# Interface mutations in a minibinder against *Malassezia* cytidine deaminase

The target is cytidine deaminase from the yeast *Malassezia*; the sequence shown may be one domain of it.

Target sequence: MTDGTPLLEAASQAKELSYSPYSTFRVGCAALLEDGTIVQGANIENASYSVAVCAERSTLLRIKLDTRWRGQRILAMAVSSDIPNAPCTPCGVCRQAMREFCEMSMPVYFPTGQWRPGEQVLSLTLEQLLPSSFGPEALC

Starting binder sequence: HESLVDRFFRALDALLDRDDYEGALRLYEEVRASPEAQEIRDRIGERILERAEGASKDEKAALFLFLYQVFQMEPGSRMVIKALRDLLKELNQ

Folding the sequences together gives this model.
Amino acid sequence: MTDGTPLLEAASQAKELSYSPYSTFRVGCAALLEDGTIVQGANIENASYSVAVCAERSTLLRIKLDTRWRGQRILAMAVSSDIPNAPCTPCGVCRQAMREFCEMSMPVYFPTGQWRPGEQVLSLTLEQLLPSSFGPEALC
Amino acid sequence: HESLVDRFFRALDALLDRDDYEGALRLYEEVRASPEAQEIRDRIGERILERAEGASKDEKAALFLFLYQVFQMEPGSRMVIKALRDLLKELNQ
Repeated sequence: MTDGTPLLEAASQAKELSYSPYSTFRVGCAALLEDGTIVQGANIENASYSVAVCAERSTLLRIKLDTRWRGQRILAMAVSSDIPNAPCTPCGVCRQAMREFCEMSMPVYFPTGQWRPGEQVLSLTLEQLLPSSFGPEALC
Repeated sequence: HESLVDRFFRALDALLDRDDYEGALRLYEEVRASPEAQEIRDRIGERILERAEGASKDEKAALFLFLYQVFQMEPGSRMVIKALRDLLKELNQ
């Protein structure tokens, strides 16, 4: 049984990495690897939509570009944002990026911006985040 | 003869009235490539701010996330950016 608090704190702290000059909306992400390493990322806005990178993708890029980390399973992810009272779930592009590298059973945690250690957070599996993957198999 | 812009906002209001934010986003996705989409982007921020007046904090958060997704698709709209910044400040007061 793994205490999820370090992962959630890392996601919250990762908002400080954000480059969000347009919206001022920060999103932070953290991923837990098999060896216990926690890797952080954040949203990187751009004036052109195709160039912007979401927090989840920036985290995955860091993992896959590092020889220490690229071969490890990603055990869990957490995403925090500046919305104080609601989770910020990933957009379709970010969900698809996670599908490429993460198991469908991987939990993703969504602390709110005002989350404090000890509080419960929304948890969804990657499978739950990808409604199109709920085809015939989701009917049970 | 109702314009595409007027039809969009009427449909948007109906969807938001029943908390159907995914439907609202799909509605925007259907029109975002049309010639009229710029007028929609010019006005949607103000419409969302009007809706947020007196709304619960939960409703304001949902409205913010909807508008942020519009911003992500076309980040160059000054009116959308202004509305996002205003609503985010309000959420964090």

The structures and the changes in binding described here are all computed, by a model that scores predicted interfaces, and none has been measured.

## Round 1: Leu88→Tyr

The first mutation was made in the starting design, which served as the first running best. Replacing Leu88 with Tyr was predicted to be strongly deleterious, and the starting design was kept. Leu88 lies on the binder's helix 5, where it packed against Phe25 and Asp82 of the target. With Tyr in its place, the model could no longer position the complex with confidence, so there are no new contacts to read. A likely reason is size: Tyr is bulkier than Leu and carries a polar hydroxyl, and the space beside Phe25 and Asp82 may not accommodate it.

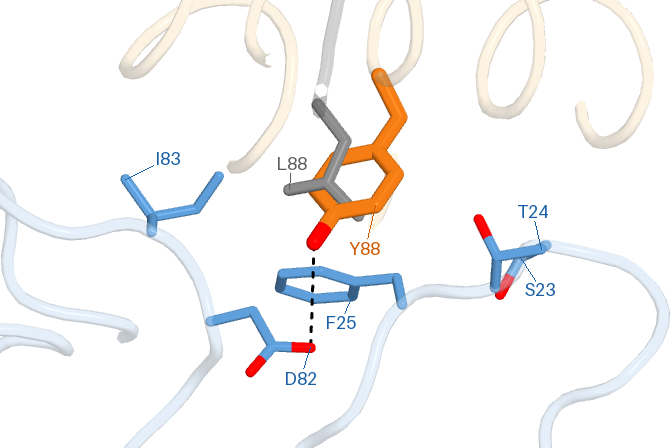
Close-up of Leu88→Tyr with target residues Ser23, Thr24, Phe25, Asp82 and Ile83; the old side chain is gray, the new one orange and the target blue. Throughout, dashed lines are the polar contacts of just the one model drawn; only those that persist from model to model count as bonds in the text.

## Round 2: Leu84→Phe

Leu84→Phe scored far below the running best, which stayed unchanged. Leu84 is also on helix 5, one turn before Leu88, and in the starting design it made only marginal contact with the target's Ser23. The Phe variant gave no reliable predicted arrangement, so its contacts cannot be compared. The light contact of the original residue does not by itself explain so large a drop. The added bulk of an aromatic ring may be what this position could not absorb.

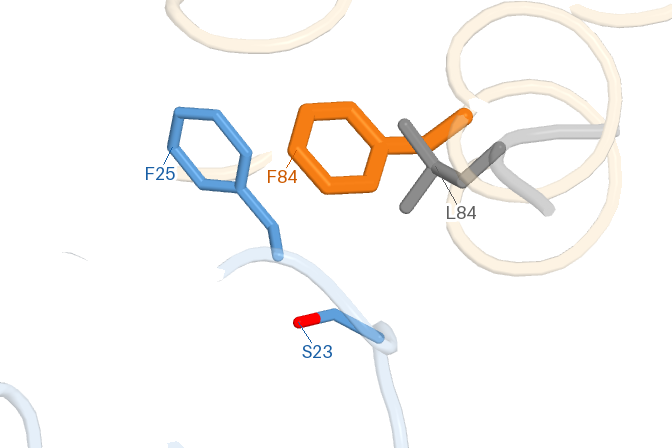
Close-up of Leu84→Phe with target residues Ser23 and Phe25.

## Round 3: Phe71→Val and Leu88→Ile

This pair of mutations was predicted to be neutral overall, and the running best was not replaced. Phe71, on helix 4 of the binder, had packed against Tyr22, Ser23 and Glu45 of the target; the smaller Val71 lay against Tyr49 instead. On helix 5, Ile88 kept the contacts of Leu88 with Phe25 and Asp82 and added one with Ile83. Elsewhere in the binder, Gln72 gained contact with the target's Cys91, and Pro75 with its Ser50. Ile and Leu are similar in size and equally nonpolar, which may be why position 88 kept its contacts. Because the two changes came together, a gain from one could hide a loss from the other.

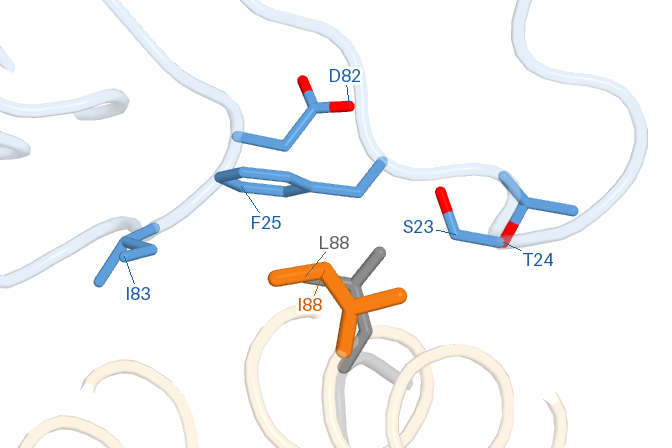
Close-up of Leu88→Ile with target residues Ser23, Thr24, Phe25, Asp82 and Ile83.

## Round 4: Lys57→Phe and Asp58→Glu

Together these mutations underperformed the running best in silico, and they were not carried forward. Both residues sit at the start of the stretch of helix 4 that faces the target. Lys57 had made a hydrogen bond through its backbone to the target's Asn85 and packed against the same residue, while Asp58 had its own hydrogen bond to Asn85. Phe57 spread over Ile83, Pro84 and Asn85, but the backbone hydrogen bond was gone, and Glu58 had no lasting contact with the target. Binder Tyr68 gained hydrogen bonds to Asn43 and Glu45, whereas Phe71 lost its contact with Ser23. With gains and losses on both sides, the contacts do not settle why the pair scored lower, or which mutation was responsible.

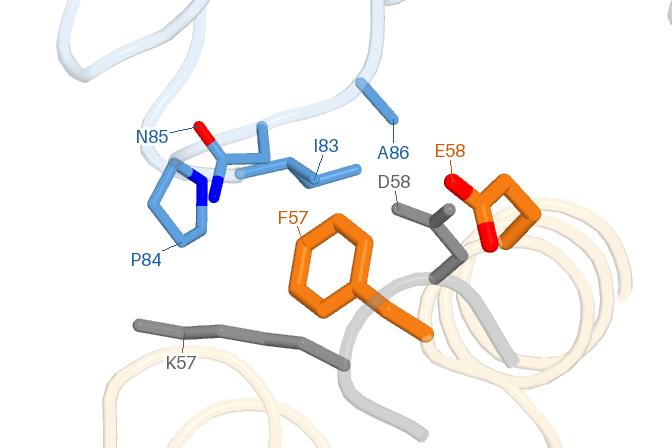
Close-up of Lys57→Phe and Asp58→Glu with target residues Ile83, Pro84, Asn85 and Ala86.

## Round 5: Lys57→Thr

On its own, Lys57→Thr scored about level with the running best, which was retained. The shorter Thr57 still packed against the target's Asn85, but the backbone hydrogen bond of Lys57 to that residue no longer appeared. Other binder residues picked up contacts: Tyr68 formed hydrogen bonds to Asn43 and Glu45, and Met73 packed against Tyr49. The result suggests that the long, positively charged side chain of Lys is not essential at this position.

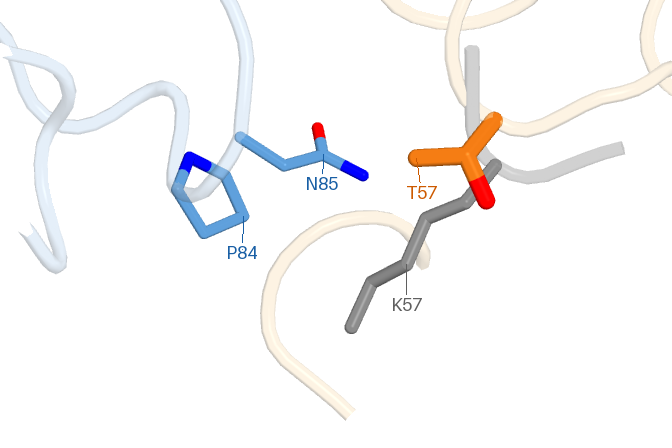
Close-up of Lys57→Thr with target residues Pro84 and Asn85.

## Round 6: Leu65→Trp and Tyr68→Phe

This double mutant fell far below the running best, so neither change was kept. The two residues are neighbors on helix 4, about one turn apart. Leu65 had packed against Ile83 and Cys88 of the target, and Tyr68 against Ser23 and Phe25. No trustworthy pose came out for the double mutant, which leaves its contacts unknown. Trp is much larger than Leu, and Phe lacks the hydroxyl of Tyr; either change might have done the damage, and this round cannot separate them.

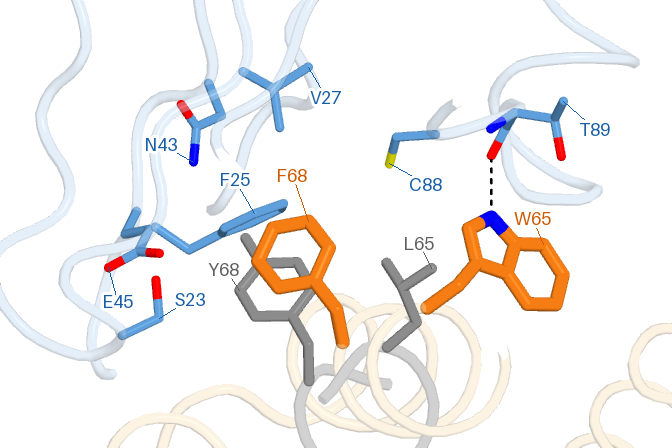
Close-up of Leu65→Trp and Tyr68→Phe with target residues Ser23, Phe25, Val27, Asn43, Glu45, Cys88 and Thr89.

## Round 7: Ala61→Leu and Phe71→Leu

The pair was predicted to be highly deleterious, and the running best stood. Ala61, on helix 4, had only light contact with Ile83, Asn85 and Ala86 of the target. Phe71, further along the same helix, packed against Tyr22, Ser23 and Glu45. The model did not settle on a dependable interface for the double mutant. One change added bulk where a small residue had been, and the other removed an aromatic ring. Bulk at position 61 is a plausible cause, but the joint test does not prove it.

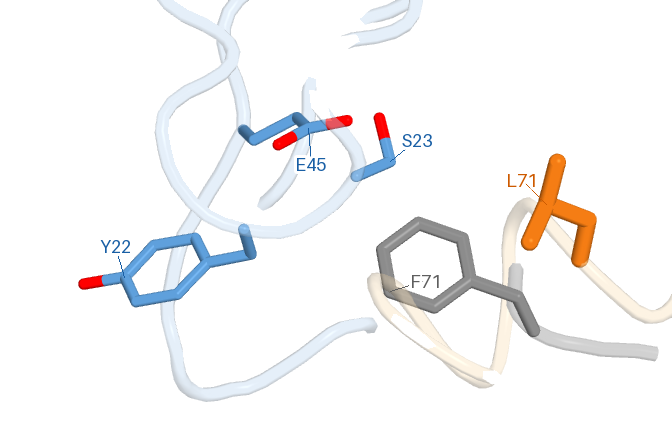
Close-up of Phe71→Leu with target residues Tyr22, Ser23 and Glu45.

## Round 8: Gln72→Met

Gln72→Met scored below the running best and was dropped. Gln72, near the end of helix 4, had touched the target's Tyr49 and Cys91 only lightly. Met72 packed against Ala52 and Cys54 instead, while the binder's Pro75, in the loop after the helix, lost its contact with Ser48. The new side chain therefore found nonpolar neighbors and the design still scored lower. The contacts offer no clear explanation beyond the lost Pro75 contact.

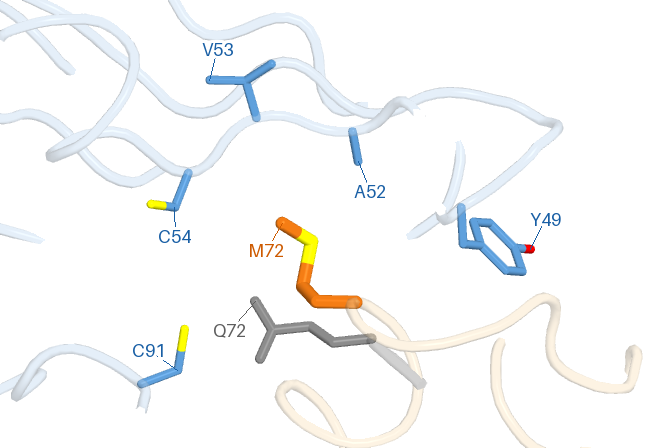
Close-up of Gln72→Met with target residues Tyr49, Ala52, Val53, Cys54 and Cys91.

## Round 9: Asn92→Phe

Asn92→Phe underperformed by a wide margin in silico, and the running best was left as it was. Asn92 lies near the binder's C-terminus, on helix 5. Its side chain had hydrogen-bonded to the backbone of the target's Asp82, and it also packed against Pro84. Phe92 kept only a packing contact with Asp82, and nearby Leu88 lost its own contact with that residue. The side chain of Phe cannot form a conventional hydrogen bond, so losing that interaction probably contributed to the drop.

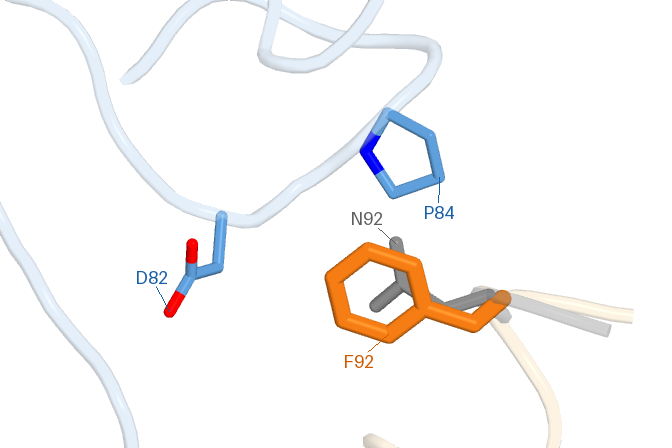
Close-up of Asn92→Phe with target residues Asp82 and Pro84.

## Round 10: Tyr68→Leu

Here the mutant scored below the running best, and Tyr68 was kept. In the middle of helix 4, Tyr68 had packed against Ser23 and Phe25 of the target. Leu68 held on to Phe25 but not Ser23, and the binder's Pro75 lost its contact with Ser48. Leu is nonpolar but has no aromatic ring, so it may simply cover less of this patch than Tyr does.

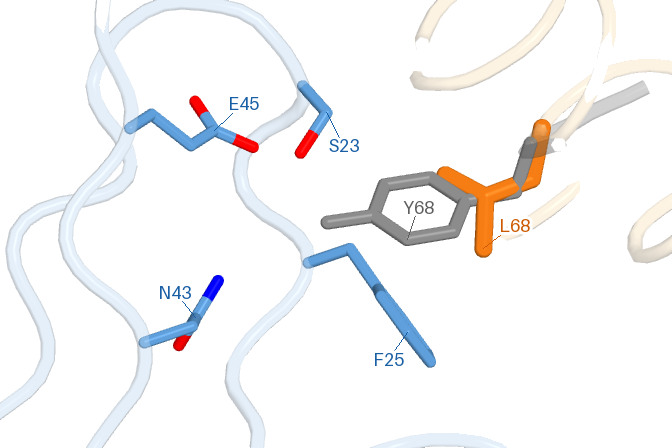
Close-up of Tyr68→Leu with target residues Ser23, Phe25, Asn43 and Glu45.

## Round 11: Lys57→Glu

Lys57→Glu was predicted to be neutral, and the running best was not changed. The mutation reverses the charge at the position that faces the target's Asn85. Glu57 made only slight contact with Asn85, without the backbone hydrogen bond, and the neighboring Asp58 lost its hydrogen bond to the same residue. In return, Tyr68 gained hydrogen bonds to Asn43 and Glu45. As with Thr at this position, the score did not seem to depend on the positive charge of Lys.

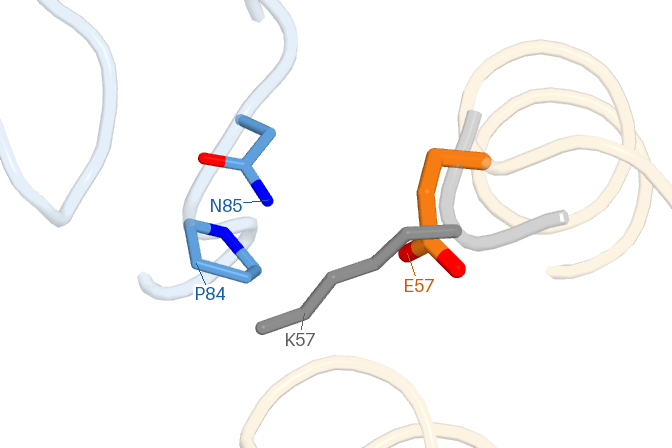
Close-up of Lys57→Glu with target residues Pro84 and Asn85.

## Round 12: Tyr68→Asp

Tyr68→Asp scored far below the running best and was not adopted. It put a short, negatively charged side chain where an aromatic one had packed against the target's Ser23 and Phe25. The complex could not be modelled with confidence, so no replacement contacts can be described. Asp offers little nonpolar surface to set against Phe25, and its charge is probably unwelcome there.

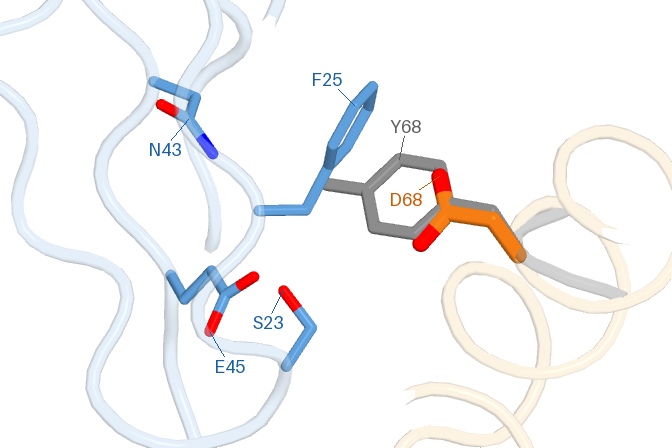
Close-up of Tyr68→Asp, with the variant laid onto the earlier design's pose, and target residues Ser23, Phe25, Asn43 and Glu45.

## Round 13: Ala61→Met

Tested alone, Ala61→Met was predicted to be severely deleterious, and Ala61 remained in the running best. This helix 4 residue only grazed Ile83, Asn85 and Ala86 of the target. The Met variant produced no interface that the model was sure of. Since Met is nonpolar like Ala but much longer, size is the likelier problem: the helix may sit too close to the target here for a larger side chain.

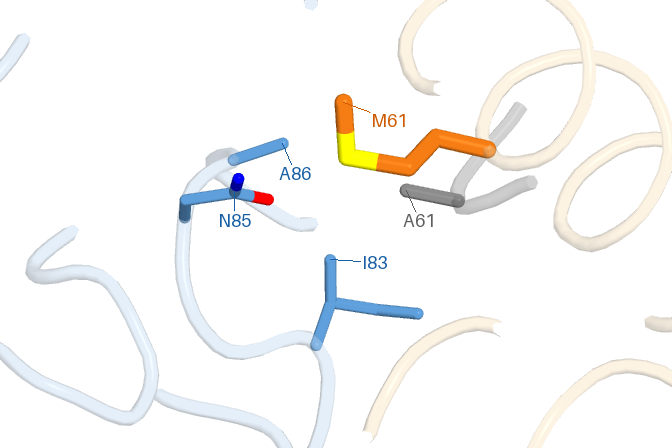
Close-up of Ala61→Met with target residues Ile83, Asn85 and Ala86.

## Round 14: Leu84→Gln

Leu84→Gln underperformed the running best in silico, so Leu84 stayed. Gln84 made the same marginal contact with the target's Ser23 as Leu84 had, and no other contact changed. The contacts therefore do not account for the lower score. Gln is close to Leu in size but polar, which hints that a nonpolar side chain is preferred at this position on helix 5.

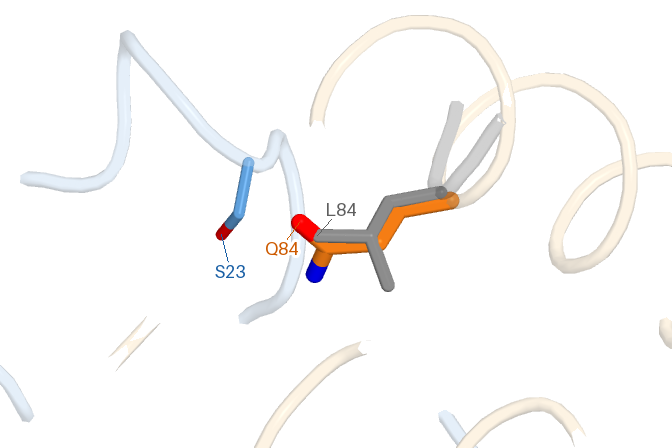
Close-up of Leu84→Gln with target residue Ser23.

## Round 15: Ile81→Gln

Ile81→Gln outperformed the running best in silico and became the new running best. Residue 81 is near the start of helix 5, where Ile had packed against the target's Tyr22. Gln81 kept that contact. Around it, Leu84 now packed against Ser23, while the side chain of Arg85 lost its hydrogen bond to the backbone of Pro21. The firmer packing of Leu84 may have outweighed the lost hydrogen bond, although the contacts alone cannot confirm this.

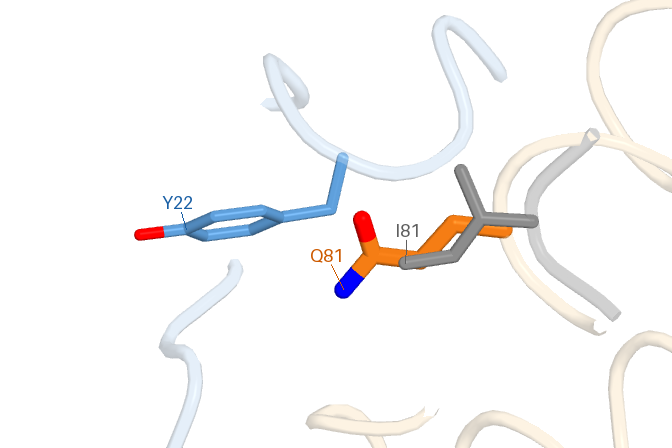
Close-up of Ile81→Gln with target residue Tyr22.

## Round 16: Phe71→Tyr

Made in the design carrying Gln81, Phe71→Tyr scored below the running best and was set aside. The two side chains differ only by a hydroxyl group. Phe71 had packed against Tyr22, Ser23 and Glu45 of the target; Tyr71 instead formed a hydrogen bond to Glu45, and those packing contacts were no longer seen. Binder Pro75 also lost contact with Ala47. The added polar group seems a poor exchange at a position that had worked through packing alone.

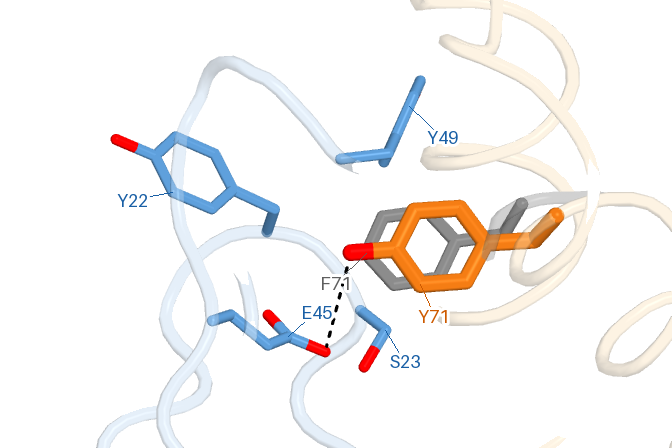
Close-up of Phe71→Tyr with target residues Tyr22, Ser23, Glu45 and Tyr49.

## Round 17: Glu22→Lys and Leu65→Phe

This pair scored above the running best, and both mutations were carried forward. Residue 22 is on helix 2 and had no stable contact with the target as either Glu or Lys. On helix 4, Leu65 had packed against the target's Ile83 in the running best, and Phe65 reached both Ile83 and Cys88. Tyr68 also gained a hydrogen bond to Glu45. The larger aromatic side chain at position 65 offers the more visible explanation, but the charge change at position 22 was never tested alone, so the credit remains shared.

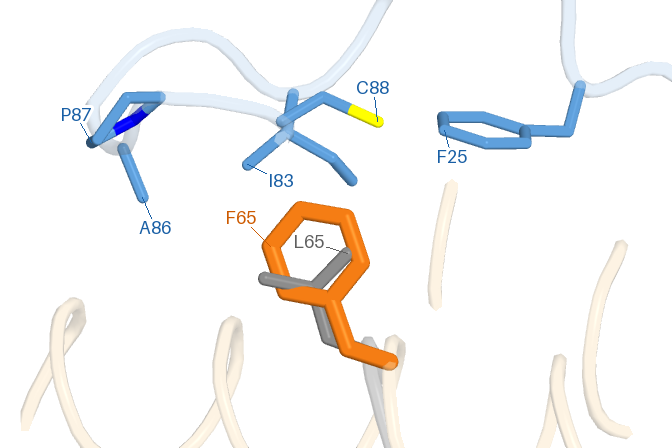
Close-up of Leu65→Phe with target residues Phe25, Ile83, Ala86, Pro87 and Cys88.

## Round 18: Tyr68→Asn

Tyr68→Asn was predicted to be strongly deleterious, and the running best kept its Tyr. By this point Tyr68 packed against Ser23 and Phe25 and was hydrogen-bonded to Glu45 of the target. With Asn there, the model again failed to place the complex reliably. Asn is polar but small and has no aromatic ring, so it probably cannot replace the packing against Phe25.

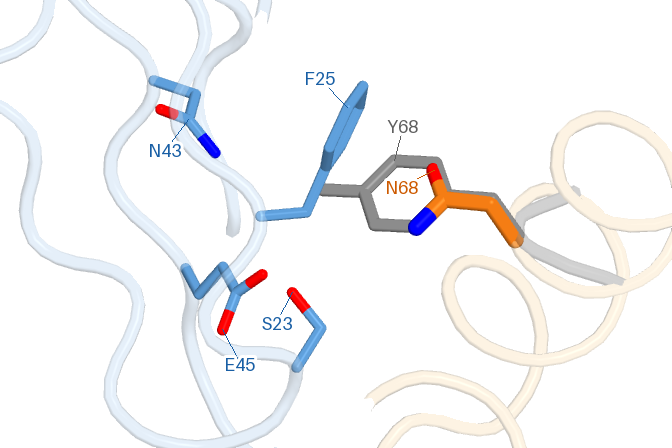
Close-up of Tyr68→Asn, with the variant laid onto the earlier design's pose, and target residues Ser23, Phe25, Asn43 and Glu45.

## The final design

The overall best is the design from round 17, which carries Glu22→Lys, Leu65→Phe and Ile81→Gln. It scored above the starting design, and its predicted interface is a confident one.

Final binder sequence: HESLVDRFFRALDALLDRDDYKGALRLYEEVRASPEAQEIRDRIGERILERAEGASKDEKAALFFFLYQVFQMEPGSRMVQKALRDLLKELNQ

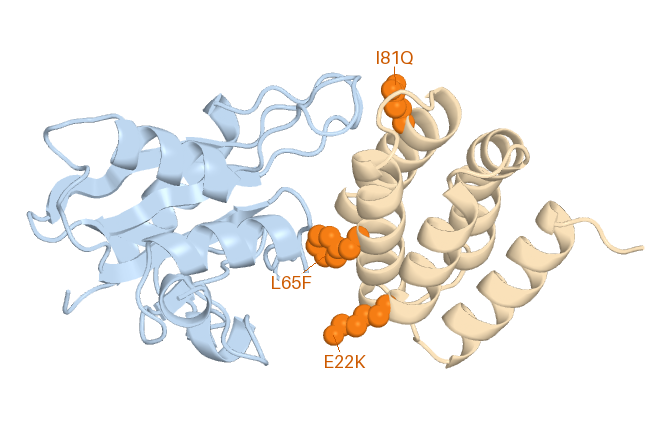
The whole final complex, with the target in pale blue, the binder in pale orange and the side chains that differ from the start shown as orange spheres.

## What this target wants from a binder

The predictions favor two neighboring helices, 4 and 5, laid against the target's loops, with a mostly nonpolar center and hydrogen bonds around it. On helix 4, position 68 is the clearest case for an aromatic side chain. Tyr packs there against the target's Ser23 and Phe25 and can hydrogen-bond to Glu45; Leu scored lower, and Asp and Asn much lower. Phe was tried only alongside Trp65, so the value of the hydroxyl alone is unresolved.

Position 65 faces Ile83 and Cys88 and appears to suit Phe, though that change arrived together with Lys22. Trp65 was part of a pair that failed badly in the predictions, so greater size is not a safe extrapolation. Position 71 favors a nonpolar side chain: Phe scored above Tyr, and Val was neutral in combination with Ile88. Position 61 calls for something small, since Met alone was strongly unfavorable.

On helix 5, position 88 suits a branched nonpolar residue such as Leu, with Ile tolerated in a neutral pair, while Tyr was highly unfavorable. Leu is also the best choice tried at 84, ahead of Gln and far ahead of Phe. Gln at 81 was predicted to be beneficial while still touching Tyr22. Asn92 is worth keeping for its side-chain hydrogen bond to the backbone of Asp82, and Arg85 makes a similar bond to the backbone of Tyr22, although no mutation tested it.

Position 57, beside Asn85, is more forgiving, as Thr and Glu were both neutral there. The main things to avoid are extra bulk at 61, 84 or 88, loss of the aromatic ring at 68, and a side chain at 92 that cannot hydrogen-bond.